Client: The target is holo-[acyl-carrier-protein] synthase from Shewanella baltica: MAIVGLGTDIVEIERIQAHVARAGDKLAKRVLTEAELAIYTGHSQPSRYLAKRFAAKEAAAKALGTGIGRGVSFQHIHIGNNEDGAPTIHFTEGALARLQQLKATVGHISIADEKSYAIATVIIESQ

The starting antibody Fv is: VH: QVQLVQSGAEVKKPGSSVKVSCKASGGTFTSYSIHWVRQAPGQGLEWIGRIDFDDGIANYNQKFKGRATITADKSTSTAYMELSSLRSEDTAVYYCARADLNDIFPLEYWGQGTLVTVSS VL: QIQLTQSPSSLSASVGDRVTITCSASSSIDDVYWYQQKPGKAPKAWIYYASILLSGVPSRFSGSGSGTDYTLTISSLQPEDFATYYCQQNFYYPFTFGGGTKVEIK

Structure prediction before any mutation:
Amino acid sequence: MAIVGLGTDIVEIERIQAHVARAGDKLAKRVLTEAELAIYTGHSQPSRYLAKRFAAKEAAAKALGTGIGRGVSFQHIHIGNNEDGAPTIHFTEGALARLQQLKATVGHISIADEKSYAIATVIIESQ
Amino acid sequence: QVQLVQSGAEVKKPGSSVKVSCKASGGTFTSYSIHWVRQAPGQGLEWIGRIDFDDGIANYNQKFKGRATITADKSTSTAYMELSSLRSEDTAVYYCARADLNDIFPLEYWGQGTLVTVSS
Amino acid sequence: QIQLTQSPSSLSASVGDRVTITCSASSSIDDVYWYQQKPGKAPKAWIYYASILLSGVPSRFSGSGSGTDYTLTISSLQPEDFATYYCQQNFYYPFTFGGGTKVEIK
């Protein structure tokens, strides 16, 4: 069992807020899966939720070694929470194909935020 | 406030190479991408490729893969596009353009363009 | 790759006219971005996410569409709207532009 990918990303929440102010839900629809979008629309701090998911998915794509693009989309990366409230990650479609190409089986994610920033780190493990 | 300044016009012979530079100034972040787009005289816009300044990952239009090389130098905030094996149909204005954060954002900032003329 | 077909390729209209430009994608995408280009100048980002105007774009411009069919509309054409308009998709590599629509004022 080995770490085969590591990615981190940080985003200033105000940059996300500015795009939301100009574009409404258009950015959220490009970044979030259907399930995540449902949470976003009911969320008390939707721009912070979106910033955290944006950072998370960028970090995941870096861990896969592709970045967003080259067959890996924001829609292929799913961020949820377990019973303890800790973030979870799983991959579908092009991101899953890339995960399998790396002979990896599982991703681990940590997400943090402060007043101005959201940061995420993703680790990809092989069998 | 963000500005993209490109290198000057070039005249090249068929079979040679050209390297166009695009220097970014203004702004404090390296989380963006630089795209290269060309426009032949009297023609439309054609996407060549892009590079993510943060991680250096480049993606190319397959039409240009094997001839185009896109690179970035973070220390000088400069992106480069090199096109090899030039042909007369490569005569065009070559633009660099910047998208904030990620490719899903618009190309908001454009360089002034660099005319590359390929003639014998 | 996704081909974008713009129609018409050129048009001539009078000041005050309503102008509509179409962009058809060869397969379904969620939105397109529009750019305005005046002769001898670099393109300017104009409309993104199919319908959102960039800052400084006059409110007489609008965009709409989804799936394969998108439009840019100028409700009351002005002399400064003389330009070529391009649609673009950024869902699939390679990113592609439409062939452009040249708008001329009579």

Consultant: Every structure and binding outcome here is a computational prediction, not a measurement.

Client: Numbering each chain sequentially, would changing heavy phenylalanine 29 to tryptophan, light tyrosine 49 to glutamate and light asparagine 90 to glutamine give a stronger or a weaker candidate?

Consultant: Far weaker, the predictions suggest. In the starting design, heavy Phe29 rests on target Arg15, light Tyr49 lies against target Ala23 and Lys26, and light Asn90 hydrogen-bonds to target Arg30. The variant cannot be placed reliably on the target, so its contacts offer no way to divide the blame. The starting sequence remains the working design.

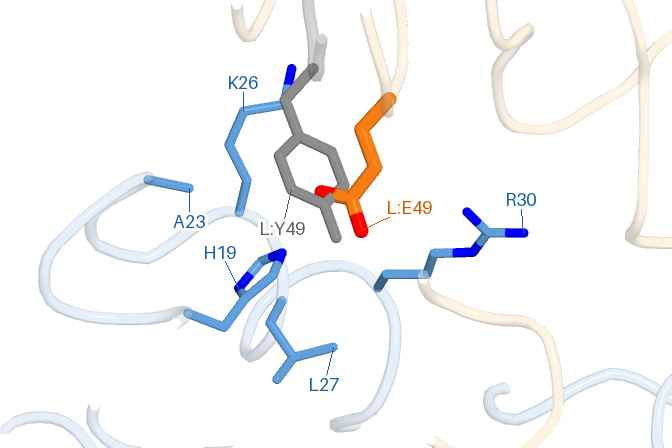
Light tyrosine 49 to glutamate near target Ala23 and Lys26, with the old side chain gray, the new one orange and target residues blue. Here and below, any dashes link polar atoms that lie close in one sampled model; the description keeps to bonds found in a majority of the models.

Client: In which direction does light asparagine 90 to serine shift affinity?

Consultant: Downward; predicted affinity drops, so Asn90 stays. Serine still hydrogen-bonds to target Arg30 and adds a backbone hydrogen bond, so the local contacts don't explain the drop. The cost may be indirect: although some contacts form elsewhere, heavy Asp100 loses its hydrogen bond to target His19, and heavy Asn102 leaves target Phe54.

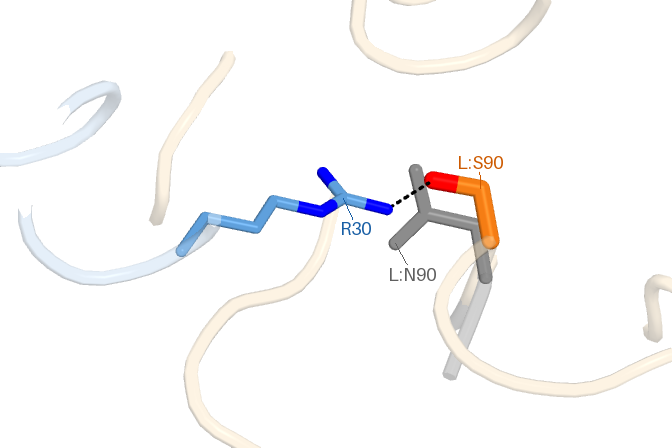
Light asparagine 90 to serine, beside target Arg30.

Client: Would heavy serine 31 to tyrosine, heavy aspartate 52 to arginine and light phenylalanine 91 to arginine make the binder better?

Consultant: Probably, yes; predicted binding improves, and all three enter the working design. Heavy Ser31 only grazes target Arg15, whereas Tyr31 reaches from the first heavy loop across target Asp9, Ile10, Val11 and Phe54. It hydrogen-bonds to Asp9 and makes a backbone hydrogen bond with Arg15.

Heavy Asp52 has no stable partner, but Arg52 forms salt bridges with target Asp9 and Glu58, despite the nearby positive charge of target Lys62. Light Arg91 gives up phenylalanine's packing on target Arg30. The heavy changes seem the likelier contributors, adding buried surface and complementary charge, but neither is tested alone.

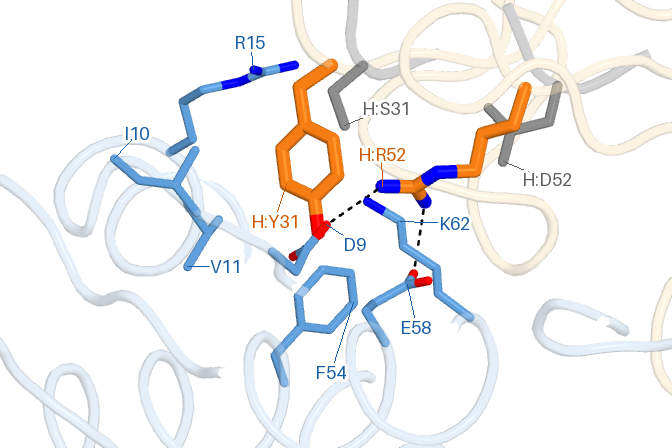
Heavy serine 31 to tyrosine and aspartate 52 to arginine, with target Asp9, Arg15, Phe54 and Glu58.

Client: Can you tell me whether heavy aspartate 55 to tryptophan, aspartate 103 to leucine and phenylalanine 105 to leucine make it a weaker binder?

Consultant: Not weaker, just about equivalent in the predictions, so the working design stands. Heavy Trp55 leans on target Lys62 as aspartate does, and Leu103 gains a contact with target Ile68. Heavy Leu105 keeps target His19 but lacks the ring's reach to Leu27 and Phe54, while heavy Asp100 loses its salt bridge to target Arg15. Gains and losses may cancel.

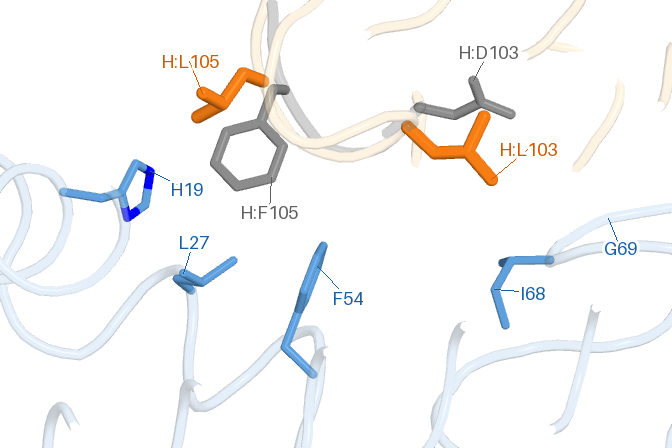
Heavy phenylalanine 105 to leucine and aspartate 103 to leucine, with target His19, Leu27, Phe54 and Ile68.

Client: Does heavy aspartate 100 to serine weaken or strengthen the association?

Consultant: It is predicted to weaken it. Asp100, in the third heavy loop, forms a salt bridge with target Arg15 and a hydrogen bond with target His19. Serine, shorter and neutral, holds neither, and heavy Tyr31 also loses its backbone hydrogen bond with Arg15. The carboxylate appears useful here and is kept.

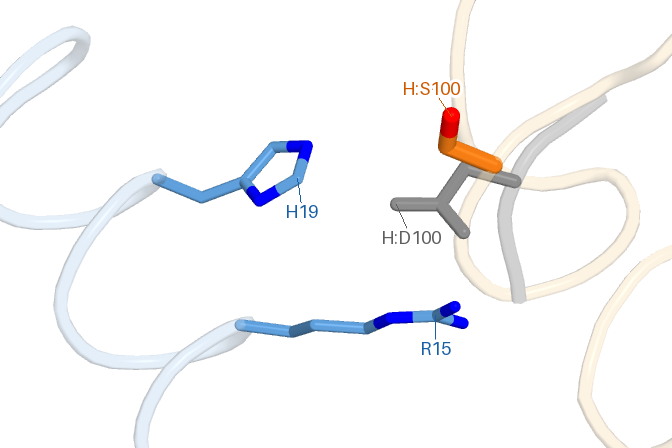
Heavy aspartate 100 to serine, with target Arg15 and His19.

Client: Does the antibody bind better with light tyrosine 33 to glutamate?

Consultant: No, worse, as modelled, so Tyr33 remains. The tyrosine only brushes target Arg30, and glutamate makes a salt bridge there. However, heavy Ile104 comes off Arg30, light Arg91 sits close to that like charge, and heavy Asn102 loses contacts with target Phe54 and Glu58. The new charge pair may cost more in its surroundings than it earns.

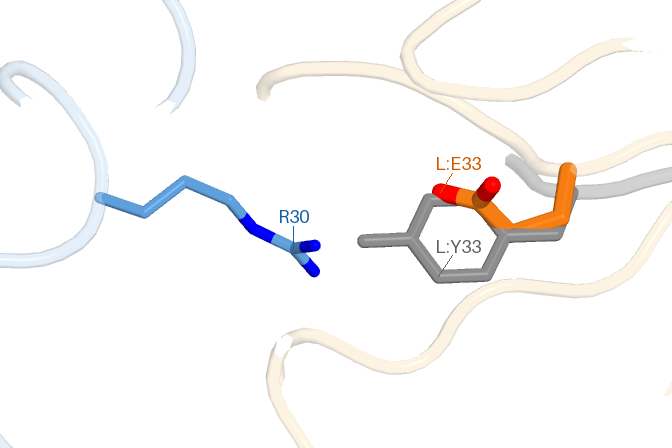
Light tyrosine 33 to glutamate, beside target Arg30.

Client: Would a variant with heavy aspartate 55 to tyrosine, phenylalanine 105 to leucine and glutamate 108 to threonine be a stronger or a weaker candidate?

Consultant: Stronger, by prediction, and all three join the working design. Heavy Tyr55 keeps aspartate's contact with target Lys62 and extends to Gly67, where the lack of a side chain can let a ring approach the backbone. Nearby, heavy Ile57 gains target Arg70. Heavy Leu105 again retains only target His19, and heavy position 108 has no lasting contact before or after. Tyr55 is a plausible source of the gain, though nothing isolates it.

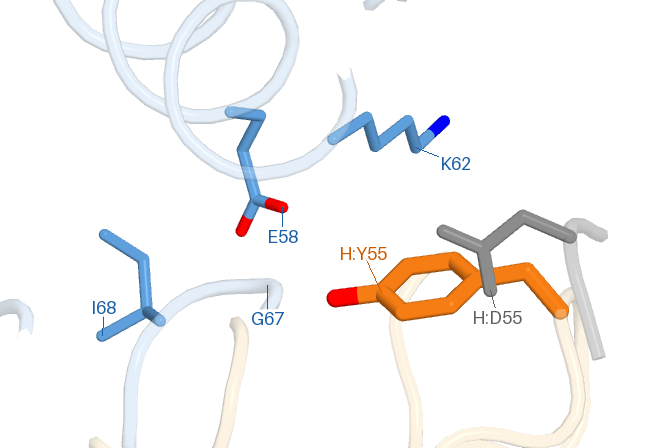
Heavy aspartate 55 to tyrosine, with target Glu58, Lys62, Gly67 and Ile68.

Client: Which way does light leucine 54 to glutamine move affinity?

Consultant: Neither way; predicted affinity is about the same. Both side chains merely skim target Arg22 from the second light loop, so polarity here probably matters little. The working design keeps leucine.

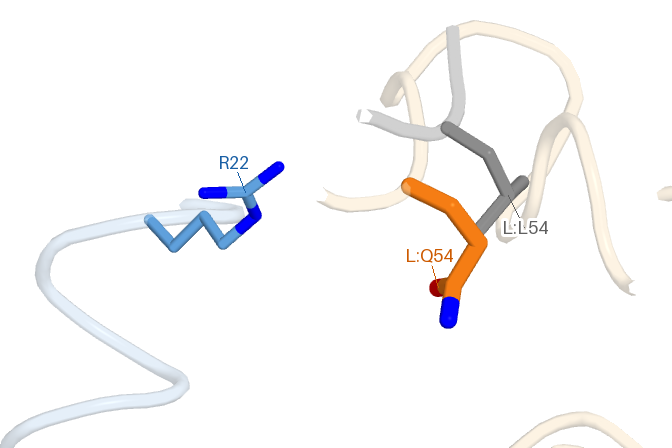
Light leucine 54 to glutamine, beside target Arg22.

Client: Would light leucine 53 to glutamine improve the binder?

Consultant: Probably not; computed binding looks unchanged, and Leu53 stays. Its backbone hydrogen bond with target Arg22 disappears, as does the contact of heavy Asn102 with target Phe74. A new salt bridge between heavy Asp54 and target Lys62 may compensate.

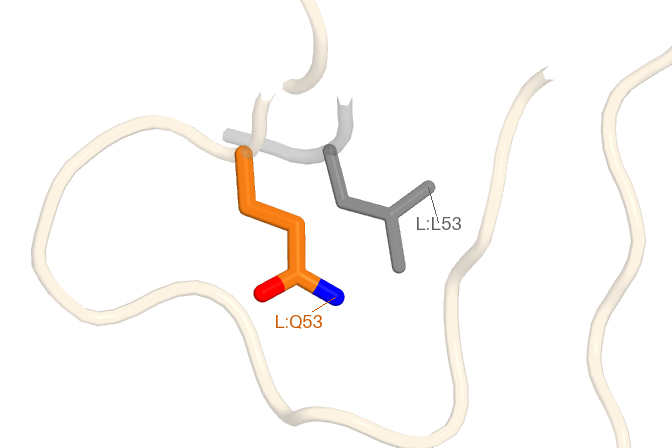
Light leucine 53 to glutamine, with no target residue near enough to draw.

Client: I wonder whether heavy leucine 101 to threonine, light isoleucine 52 to asparagine and light leucine 54 to glutamate make it a weaker binder.

Consultant: Yes, a weaker one is predicted, so none is kept. Heavy Leu101 sits against target His19 and Phe54; threonine keeps Phe54 and hydrogen-bonds to His19. Light Asn52 trades isoleucine's packing on target Ala23 for a hydrogen bond to the target Arg22 backbone, and light Glu54 loses a faint contact with Arg22. Polar groups must shed water to pair up, so these hydrogen bonds may not repay the lost nonpolar contact.

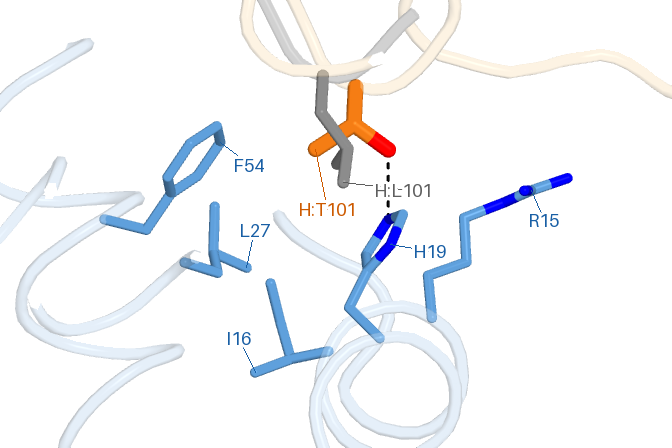
Heavy leucine 101 to threonine, with target His19, Leu27 and Phe54.

Client: Does light asparagine 90 to lysine weaken or strengthen the association?

Consultant: It weakens it in the predictions, and Asn90 is retained. The hydrogen bond to target Arg30 fades to a glancing touch, and heavy-chain contacts with target Arg30, Arg70 and Phe74 go too. A long, positive side chain probably suits an arginine neighbor poorly. Since serine also fares worse, asparagine's particular size and polarity may help seat both chains.

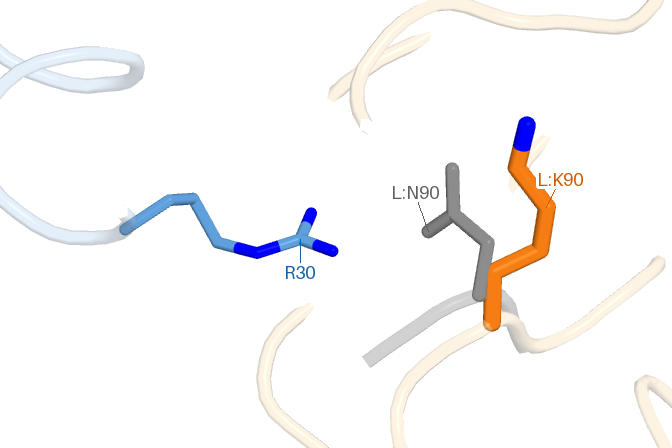
Light asparagine 90 to lysine, beside target Arg30.

Client: Does it bind better with heavy arginine 52 to lysine, light tyrosine 49 to aspartate and light arginine 91 to asparagine?

Consultant: No, it is expected to bind far worse, and the working design holds. There, heavy Arg52 pairs with target Glu58, light Tyr49 covers target His19, Ala23 and Lys26, and light Arg91 hardly reaches the target. The variant has no trustworthy bound arrangement to compare. As in the first variant, an acid replaces the Tyr49 ring, which is suggestive but doesn't single it out.

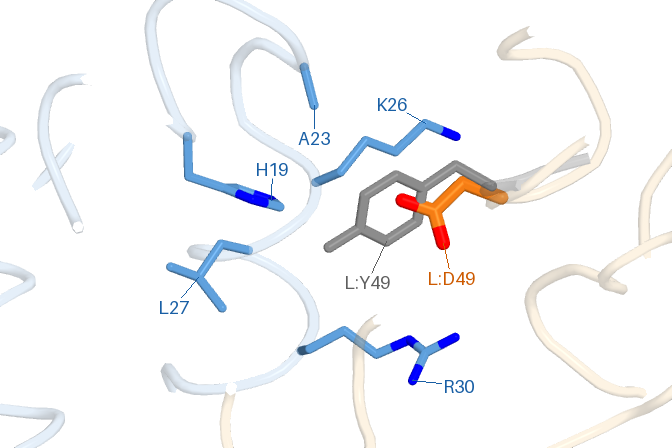
Light tyrosine 49 to aspartate, overlaid on the working design's pose near target His19, Ala23 and Lys26.

Client: Would heavy asparagine 102 to glycine give a stronger or a weaker candidate?

Consultant: Stronger, it seems from the predictions, and Gly102 enters the working design. The contacts don't explain this. Asn102 hydrogen-bonds to target Glu58 and nestles against target Ile68 and Phe74, while glycine holds nothing steadily. Heavy Ile104 also leaves target Arg30, and heavy Asp54 approaches the like-charged Glu58. Glycine may ease strain in the loop, but that is conjecture.

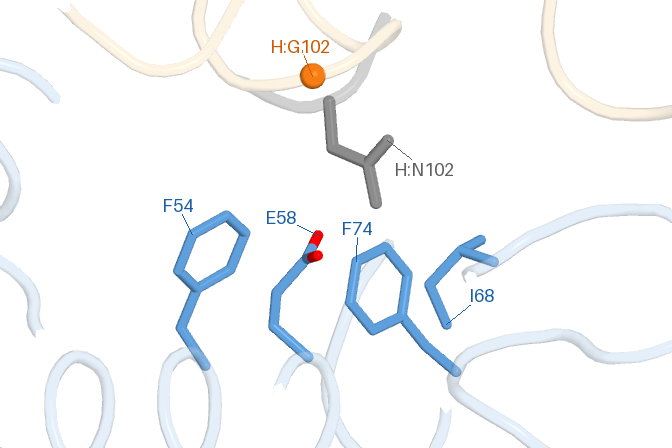
Heavy asparagine 102 to glycine, with target Phe54, Glu58, Ile68 and Phe74.

Client: Predict how affinity shifts with heavy isoleucine 57 to threonine, heavy isoleucine 104 to tryptophan and light tyrosine 49 to methionine.

Consultant: Sharply downward, as computed, so none is adopted. Heavy Ile104 fits among target Leu27, Phe54 and Phe74. Tryptophan, perhaps too bulky, loses both phenylalanines and lies along target His19, Lys26, Leu27 and Arg30. Light Met49 keeps target Lys26 but loses Ala23. Heavy Thr57 keeps target Arg70 and swaps packing on target Thr66 for a hydrogen bond to its backbone. Any of the three could contribute.

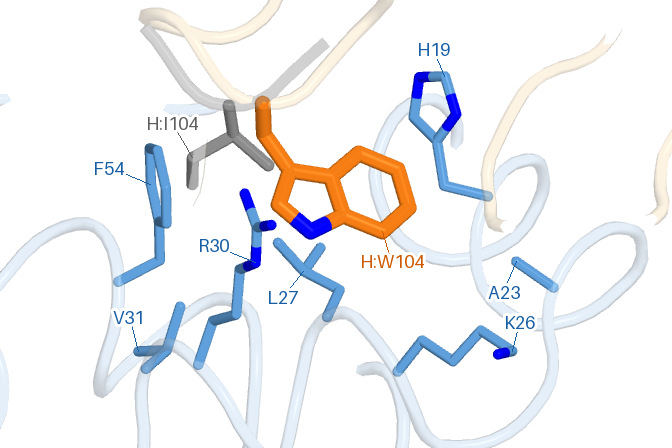
Heavy isoleucine 104 to tryptophan, with target His19, Lys26, Leu27, Arg30 and Phe54.

Client: Which design comes out best overall?

Consultant: The one carrying heavy Tyr31, Arg52, Tyr55, Gly102, Leu105 and Thr108, plus light Arg91. It is predicted to bind far better than the start, with a confidently modelled interface.

Its sequence is: VH: QVQLVQSGAEVKKPGSSVKVSCKASGGTFTYYSIHWVRQAPGQGLEWIGRIRFDYGIANYNQKFKGRATITADKSTSTAYMELSSLRSEDTAVYYCARADLGDILPLTYWGQGTLVTVSS VL: QIQLTQSPSSLSASVGDRVTITCSASSSIDDVYWYQQKPGKAPKAWIYYASILLSGVPSRFSGSGSGTDYTLTISSLQPEDFATYYCQQNRYYPFTFGGGTKVEIK

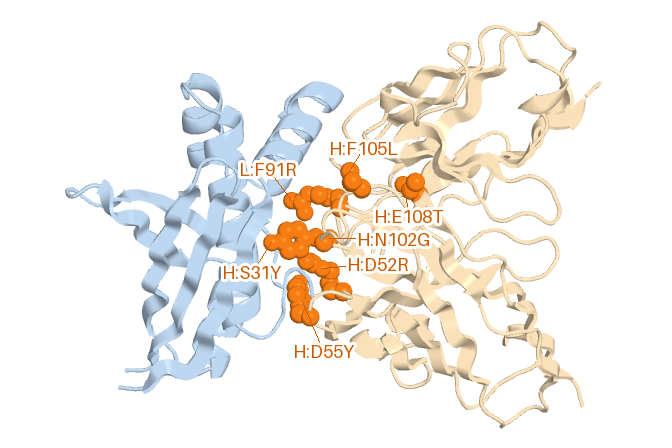
The whole final complex, with the target pale blue, the binder pale orange and side chains that differ from the start as orange spheres.

Client: What does this target want from a binder?

Consultant: The predictions favor medium-sized nonpolar side chains at heavy 101 and 104, covering the patch around target Leu27, Phe54 and Phe74, with glycine between them at heavy 102. They also favor designs with heavy Tyr31 against target Asp9 and Phe54, heavy Arg52 paired with target Glu58, and heavy Tyr55 along target Lys62 and Gly67, though each arrives with other changes.

Single changes support keeping light Tyr33 and Asn90 as neutral hydrogen-bonding partners for target Arg30. They also support aspartate at heavy 100, although its contacts are no longer evident in the final model. Light 53 and 54 each tolerate glutamine.

The predictions argue against glutamate at light 33 and serine or lysine at light 90, and less directly against extra bulk at heavy 104 or trading nonpolar packing for hydrogen bonds. Light Tyr49 looks best left over target Ala23 and Lys26, since every variant replacing it fares far worse, though never with that change alone.